The target is a bacterial Hcy-binding domain-containing protein.

Target sequence: MRIVCVETMIDLTEACCAVRGARRAARELGLAVEVMATLTYGPTPSGYRTAMGVDVPQTVAGLTRAGADVLGSNCGNGIEQMLPIAAAFRALTALPLLVQANAGLPVLEGGRAMFRQGPEDMARHVPSLALAGASIIGGCCGTGPAHIAALRRAVDAELGG

Starting nanobody, numbered sequentially along the chain: QVQLQESGGGLVQAGGSLRLSCAASGSTSNILLTDWDRQAPGKQRELVATILSNDYTDYADSVKGRFTISRDNAKNTVYLQMNSLKPEDTAVYYCNAHVARGGRRAEKYWGQGTQVTVSS

The two are predicted to dock like this:
């Protein structure tokens, strides 16, 4: 099994082109490939949208047509903010959902974005995120091995194992 | 497997209306989205309208305000109401559906198409 990740996208047309390109390359090479595609959303007065104005319904329709196996979101948000995003995806699709949140909201220190949520604080949101519809849960900005280990333990506890 | 059957095409005068139907049968509980596409003679197929499982809809610019896509879940049927038809709407109209299968990539299924002819 090979996995291709199209991540941190804000332009749906570009994301779809990448997914179609991966599907075409897999066919030409005779490879079995799982294609995952995630976009980065921010809050707006009209809901969550990428910087290019793409919303969740547009993402679901476009990536499904393009042949993605897994949809979702990464970066841009802490795990709490990912809850409504995951729910919006799940309301529209039965495909697996990948969520890779930042370790909390950014705090500016000396002009740099710092992400300060600790591993256990982040992981305590895993049950809610899974209930909202996330299938695959990981970390993005500010996460390290301790965060991933805590997330993995929380996911295993949800699956009974 | 999902089978799609279009109906409701025909000949109509400009300004008239038609309602196309796309009836789905088989394993229909996992339909993620349904599209209406059309293909005019000598032209490439184009997306006309989309409906998602939660009834979110979207349309090509050329048909906004004239066409409406809708769904009757009890009948497993998606409709395309076409009003204010123009000769430029003449095409074969195809429905297609993307269906989740076993927790894996959505599979695409097409209907056979139905002809719409709009006379001037």
């Amino acid at each position: 099994m090979r996995i291709v990740c199209v991540e941190t996208m804000i332009d749906l047309t570009e994301a779809c082109c990448a997914v179609r390109g991966a599907r075409r390359a897999a066919r030409e090479l005779g490879l079995a490939v799982e294609v995952m595609a995630t976009l980065t959303y921010g809050p707006t007065p009209s809901g969550y949208r990428t910087a290019m104005g793409v919303d969740v319904p547009q993402t679901v329709a476009g990536l499904t047509r393009a042949g993605a196996d897994v949809l979702g979101s990464n970066c841009g948000n802490g795990i709490e903010q990912m809850l409504p995003i995951a729910a919006a995806f799940r309301a529209l699709t039965a495909l697996p959902l990948l969520v890779q949140a930042n370790a909390g909201l950014p705090v500016l220190e000396g002009g740099r974005a710092m992400f300060r949520q600790g591993p256990e604080d982040m992981a305590r949101h895993v049950p809610s995120l899974a209930l909202a519809g996330a299938s695959i849960i990981g970390g993005c900005c500010g996460t390290g091995p301790a965060h991933i280990a805590a997330l993995r333990r929380a996911v295993d506890a949800e699956l009974g194992g | 497997q999902v089978q799609l059957q279009e109906s409701g095409g025909g000949l109509v005068q400009a300004g008239g209306s038609l309602r196309l139907s796309c009836a789905a049968s088989g394993s229909t509980s996992n339909i993620l989205l349904t599209d209406w596409d059309r293909q005019a003679p000598g032209k490439q197929r184009e997306l006309v309208a989309t409906i998602l499982s939660n009834d979110y809809t979207d349309y090509a610019d050329s048909v906004k305000g004239r066409f409406t896509i809708s769904r009757d879940n009890a009948k497993n049927t998606v409709y395309l109401q076409m009003n204010s038809l123009k000769p430029e709407d003449t095409a074969v109209y195809y429905c297609n559906a993307h269906v989740a299968r076993g927790g894996r990539r959505a599979e695409k299924y097409w209907g056979q198409g139905t002809q719409v002819t709009v006379s001037s």

Every structure and every effect on binding described here comes from computation, not experiment.

## Round 1

Problem: What does S53P, in the binder's CDR2, do to binding?

Solution: It improves predicted binding and is carried forward. Ser53 hydrogen-bonds to the backbone of target Leu92, whereas proline rests against that leucine, and binder Asn54 loses its packing there. A rigid, nonpolar ring may suit this hydrophobic spot better than a hydroxyl.

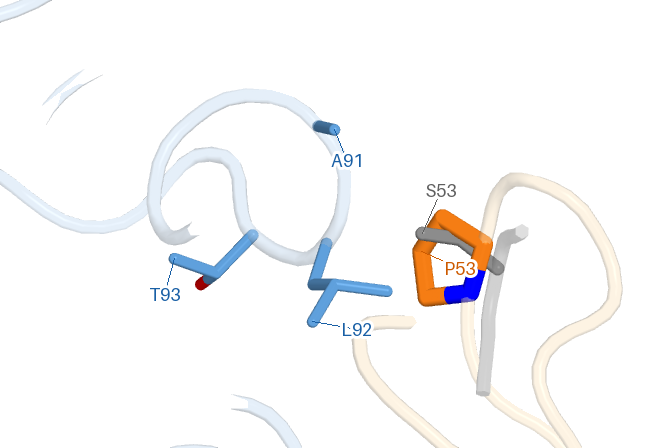
S53P beside target Ala91, Leu92 and Thr93, with the old side chain gray, the new one orange and target residues blue. Only one of the repeated predictions is pictured each time, with dashes for its possible hydrogen bonds; the text follows the consensus of the predictions, so the two can differ.

## Round 2

Problem: Is the variant with L32Y in CDR1 and R105N in CDR3 a stronger binder than the best design so far?

Solution: No, it is predicted to be far weaker. Binder Leu32 lies against target Thr64 and Leu95, and binder Arg105 against target Arg23 and Gly67. The variant cannot be placed reliably, so contacts do not reveal which change hurts.

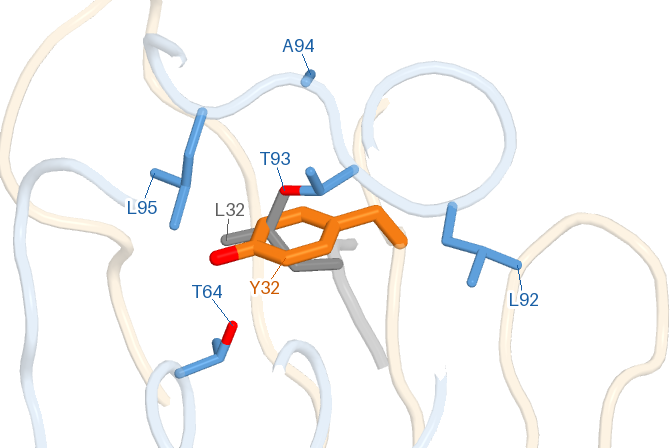
L32Y near target Thr64, Ala94 and Leu95.

## Round 3

Problem: Is N54P, in CDR2, an upgrade?

Solution: It is more of a sidegrade in the prediction, and is not kept. Asn54 hydrogen-bonds to the backbone of target Ala91, which proline only grazes. Binder Leu52 gains contact with target Ala61, but it and Pro53 leave target Leu92, so gains and losses may cancel.

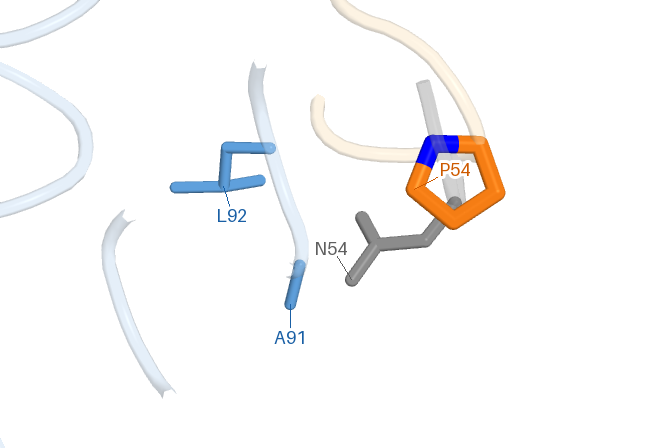
N54P beside target Ala91 and Leu92.

## Round 4

Problem: Should P53S together with H98D, in CDR3, be avoided?

Solution: Yes, predicted binding drops sharply. The pair removes Pro53 from target Leu92 and His98 from target Thr64 and Arg65. Aspartate might seem a natural partner for that arginine, but no dependable binding arrangement emerges.

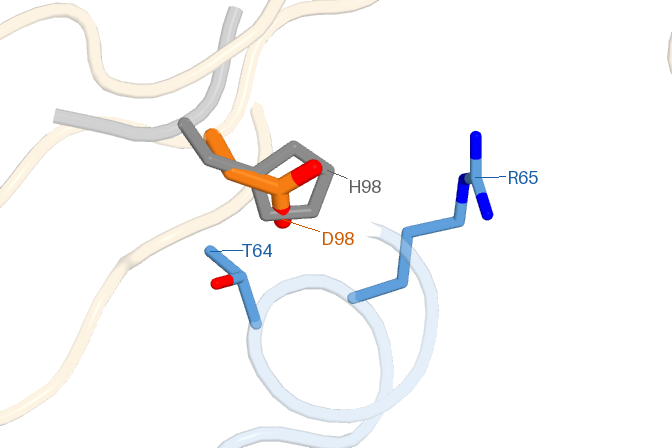
H98D beside target Thr64 and Arg65.

## Round 5

Problem: How do L33D, in CDR1, and R105W affect binding?

Solution: They severely impair computed binding, leaving no trustworthy pose. Leu33 sits on Ala61 and Thr64 of a target helix, where burying a charge is probably costly. Tryptophan may also be too bulky near target Arg23 and Gly67, but the effects cannot be separated.

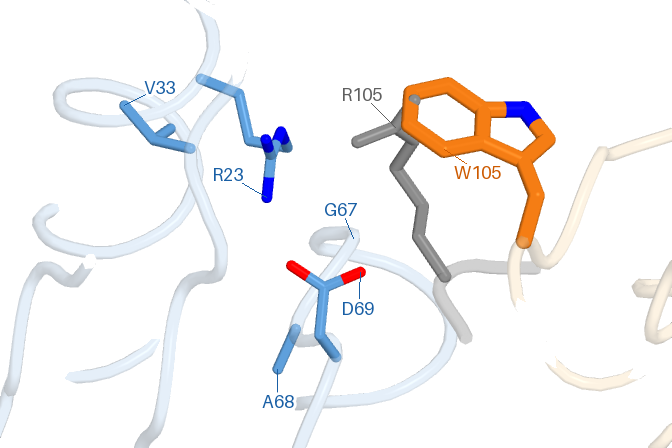
R105W laid onto the earlier design's pose, near target Arg23, Gly67 and Asp69.

## Round 6

Problem: Does the variant with H98Y and R105G bind more strongly than the best design so far?

Solution: Yes, it is predicted to be stronger, and both changes are kept. Tyr98 retains histidine's contact with target Arg65, though not with Thr64. Gly105 keeps the backbone hydrogen bond to target Asp69 while removing a positive charge beside target Arg23.

Binder Arg104 loses its salt bridge to target Glu34, but the backbone of binder Gly103 now bonds to target Arg23 and Asp69. Less repulsion and a closer-fitting loop could explain the gain, although neither change is tested alone.

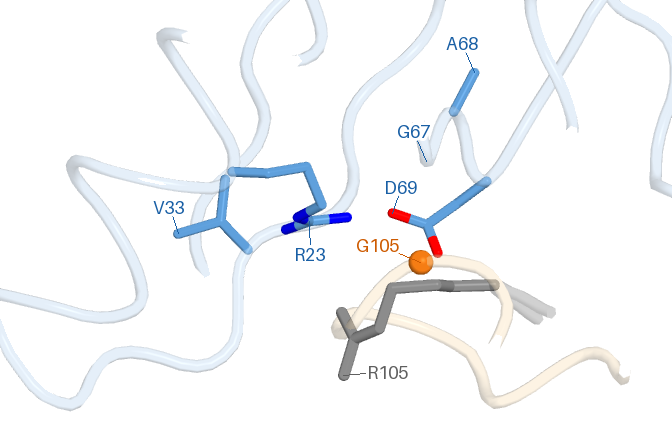
R105G near target Arg23, Gly67 and Asp69.

## Round 7

Problem: Is P53S with Y98L an upgrade?

Solution: No, it is a steep predicted downgrade. Pro53 on target Leu92 and Tyr98 on target Arg65 are both replaced, and the variant's placement becomes uncertain. Losing either ring could be responsible.

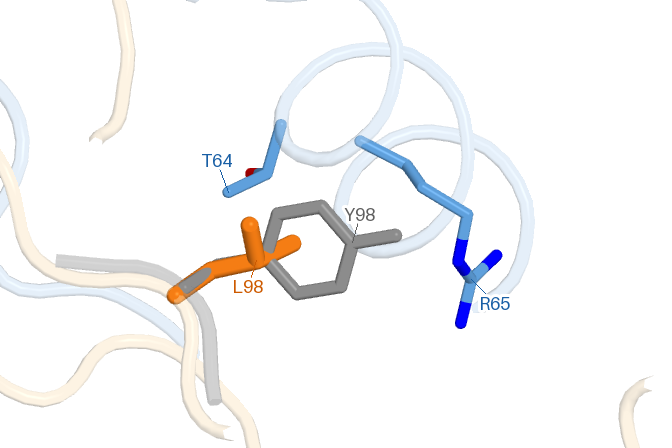
Y98L beside target Thr64 and Arg65.

## Round 8

Problem: Should R104F, in CDR3, be avoided?

Solution: Yes, modelled binding falls a long way, with no reliable pose. Arg104 only brushes target Arg23, Val33 and Asp69, so lost contacts do not explain this. A hydrophobic ring may be ill suited to such charged surroundings.

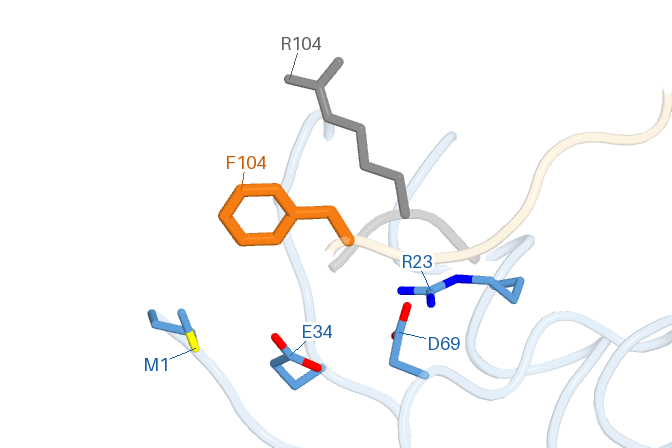
R104F laid onto the earlier design's pose, near target Arg23, Glu34 and Asp69.

## Round 9

Problem: What do L33V and the CDR3 change A106V do to binding?

Solution: They greatly impair predicted binding, and no convincing complex results. Valine may be too short to reach target Ala61 and Thr64 as Leu33 does. It could also crowd the spot where Ala106 lightly meets target Thr64 and Gly67.

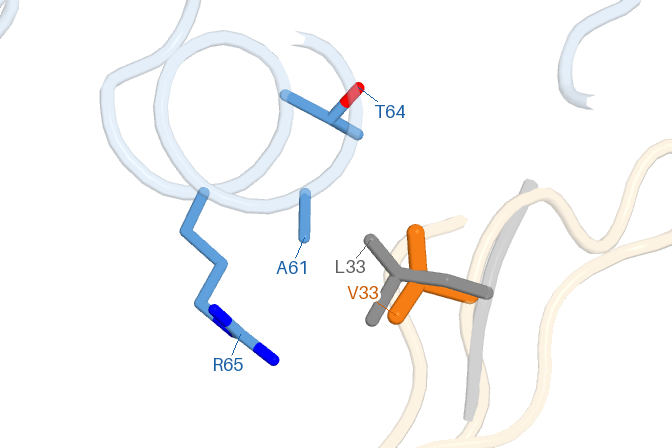
L33V laid onto the earlier design's pose, near target Ala61, Thr64 and Arg65.

## Round 10

Problem: Is the variant with Y98L and G103Y, both in CDR3, stronger than the best design so far?

Solution: No, it is expected to be much weaker, and its position on the target is unresolved. Tyr98 leans on target Arg65, while the Gly103 backbone hydrogen-bonds to target Arg23, Val33 and Asp69. Leucine lacks the flat aromatic face, and tyrosine at 103 may obstruct that close approach.

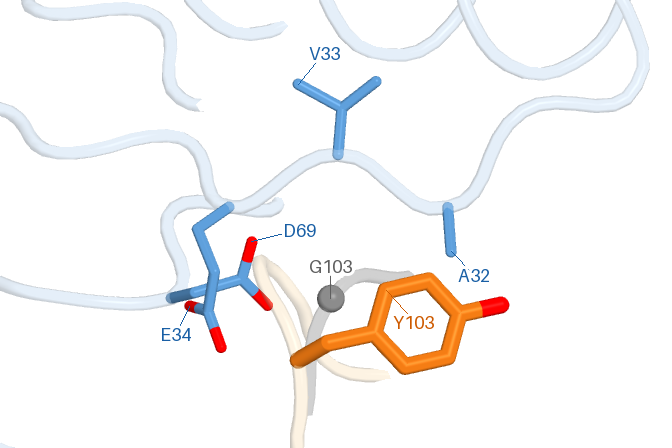
G103Y laid onto the earlier design's pose, near target Val33, Glu34 and Asp69.

## Round 11

Problem: Is R104Q an upgrade?

Solution: No, it is a computed sidegrade, so Arg104 stays. Glutamine trades arginine's glancing contacts for a backbone hydrogen bond to target Asp69. Set against phenylalanine, this suggests that a flexible polar side chain matters here more than a positive charge.

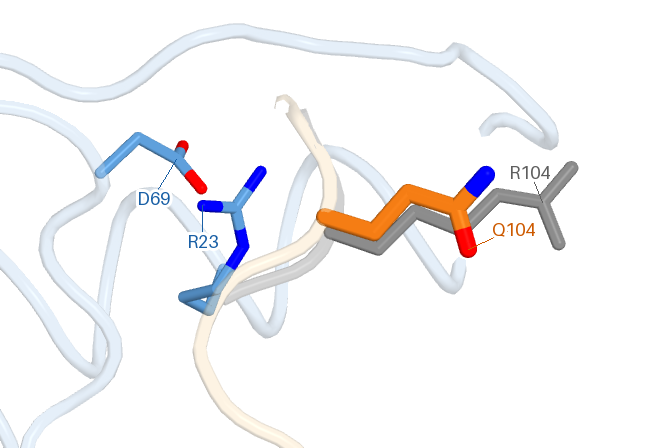
R104Q beside target Arg23 and Asp69.

## Round 12

Problem: Should G105N be avoided?

Solution: Yes, predicted binding drops. Asn105 preserves the backbone bond to target Asp69 and adds packing against target Arg23, but binder Gly103 loses its bonds to both. A side chain at 105 seems to keep the neighbouring backbone from settling in.

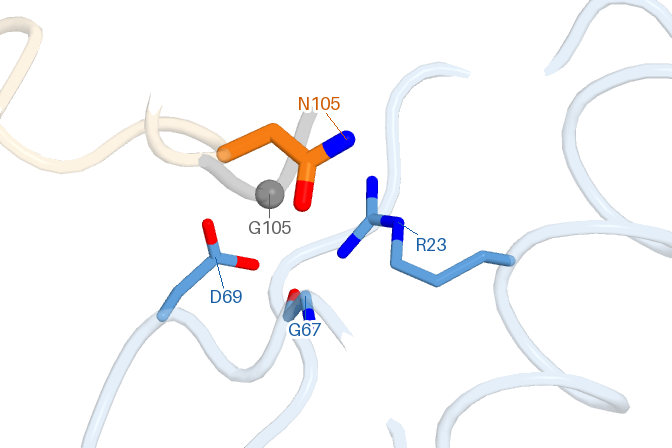
G105N near target Arg23, Gly67 and Asp69.

## Round 13

Problem: How does binding respond to N54S with G103Y?

Solution: It is heavily impaired in the prediction. Ser54 touches target Leu92 instead of bonding to Ala91, and binder Pro53 loses its contact with that leucine. Tyr103 has no lasting contact to replace glycine's hydrogen bonds, so either loop could account for the loss.

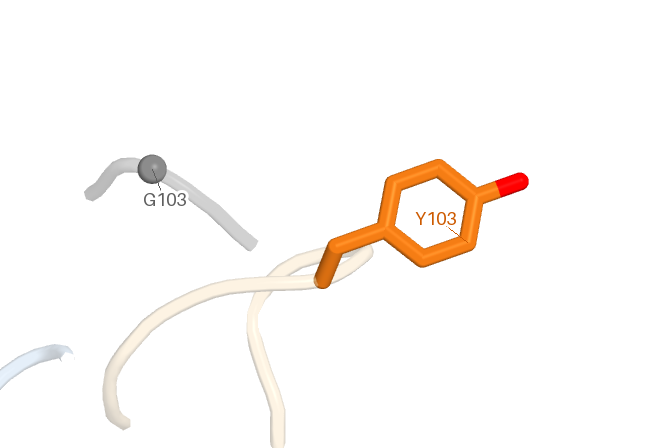
G103Y with the old binder laid onto the new pose and no target residue close enough to draw.

## Round 14

Problem: Does K108Q, in CDR3, give a stronger binder than the best design so far?

Solution: Yes, it is predicted to be stronger and is carried forward. Neither lysine nor glutamine touches the target steadily, and binder Asn54 loses its bond to target Ala91, so contacts do not explain the gain. An indirect effect on charge or loop shape is possible.

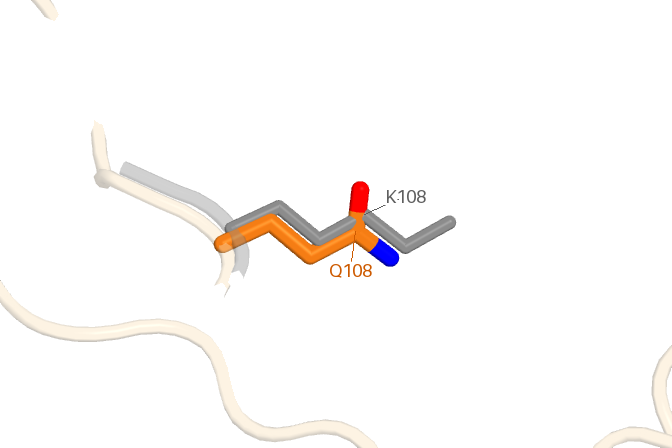
K108Q, with no target residue close enough to draw.

## Round 15

Problem: Is T50D, in CDR2, an upgrade?

Solution: No, it is a large modelled downgrade. Thr50 hydrogen-bonds to target Arg65, whereas aspartate only skims it and Ala61. Binder Leu33 and Leu47 gain contact with Arg65, and binder Leu32 with target Ala94, but binder Gly103 loses its hydrogen bonds. Since binder Asp35 already pairs with Arg65, another negative charge may unsettle the site.

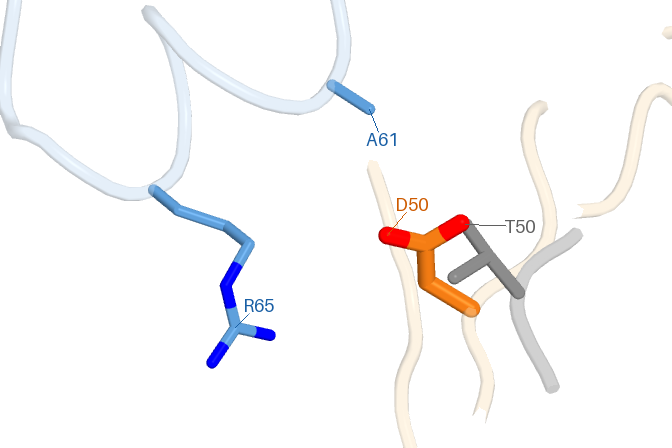
T50D beside target Ala61 and Arg65.

## Round 16

Problem: Should G103Y with G105P be avoided?

Solution: Yes, computed binding declines. Tyr103 gives up glycine's bonds to target Arg23 and Asp69. Pro105 rests against Arg23 but no longer bonds to Asp69, consistent with proline's lack of a backbone NH.

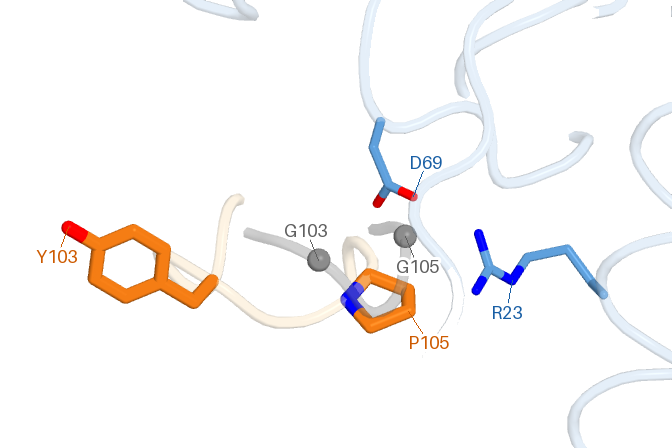
G103Y and G105P near target Arg23 and Asp69, with the old binder laid onto the new pose.

## Round 17

Problem: What do L32P and the CDR2 change Y56R do to binding?

Solution: They badly impair predicted binding, and the binder adopts a different pose. Before, Leu32 covers target Thr64 and Leu95, and Tyr56 covers target Pro57 and Leu92. Afterwards, Pro32 meets target Ala51 and Met52, while Arg56 bonds to the backbone of target Met52 and Gly53, near the like charge of target Arg49. These contacts apparently cannot replace the original hydrophobic packing.

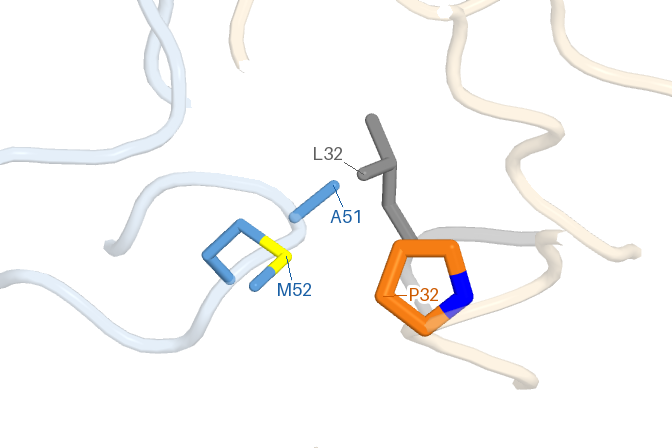
L32P near target Ala51 and Met52, with the old binder laid onto the new pose.

## Round 18

Problem: Is the variant with G103K and G105F stronger than the best design so far?

Solution: No, it is predicted to be far weaker. The glycines' backbone bonds disappear: Lys103 finds no steady partner, and Phe105 merely lies against target Asp69. Binder Tyr56 also leaves target Leu92. Binder Tyr98 reaches target Thr64 and binder Arg104 regains its salt bridge to target Glu34, but this seems too little to compensate.

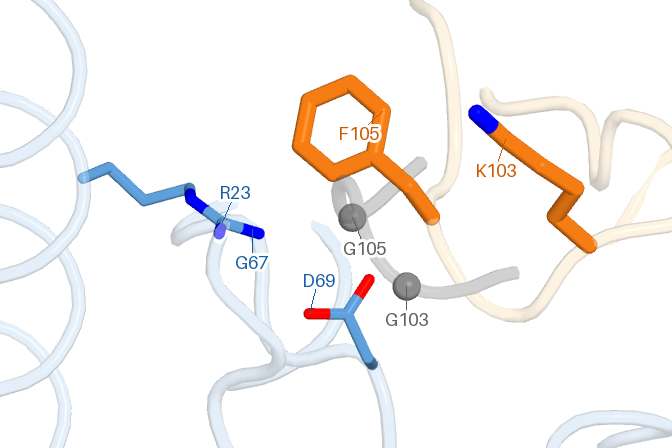
G103K and G105F near target Arg23, Gly67 and Asp69, with the old binder laid onto the new pose.

## The best design

The best design overall carries S53P, H98Y, R105G and K108Q. It is predicted to bind far better than the starting nanobody, with a confidently modelled interface.

Final sequence: QVQLQESGGGLVQAGGSLRLSCAASGSTSNILLTDWDRQAPGKQRELVATILPNDYTDYADSVKGRFTISRDNAKNTVYLQMNSLKPEDTAVYYCNAYVARGGRGAEQYWGQGTQVTVSS

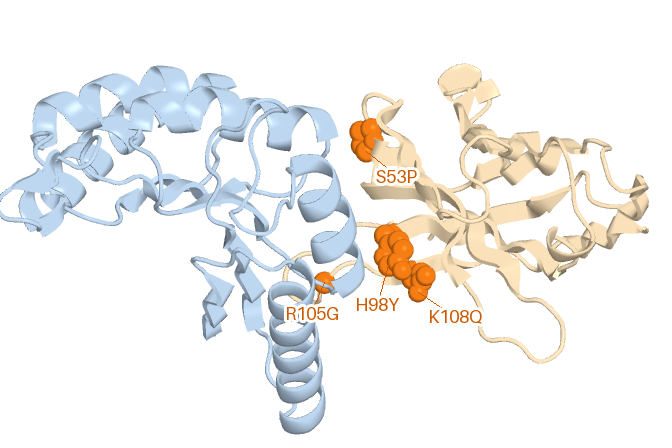
The whole final complex, with the target pale blue, the binder pale orange and side chains that differ from the start as orange spheres.

## What this target wants

The predictions favor nonpolar and aromatic side chains in CDR1 and CDR2. Binder Leu32 and Leu33 cover target Ala61, Thr64 and Leu95, while binder Leu52, Pro53 and Tyr56 cover target Pro57, Val60 and Leu92. Target Arg65 takes a salt bridge from Asp35, a hydrogen bond from neutral Thr50 and aromatic packing from Tyr98.

In CDR3, they favor glycine at 103 and 105, which appears to let the backbone reach target Arg23 and Asp69. Position 104 accepts arginine or glutamine, and glutamine is preferred to lysine at 108 despite making no steady contact.

The clearest things to avoid are aspartate at 50, phenylalanine at 104 and asparagine at 105, each of which lowers predicted binding on its own. Bulky residues at 103 or 105, leucine or aspartate at 98, and the replacements tried for Leu32, Leu33 and Tyr56 also fare poorly, though that evidence comes only from paired changes.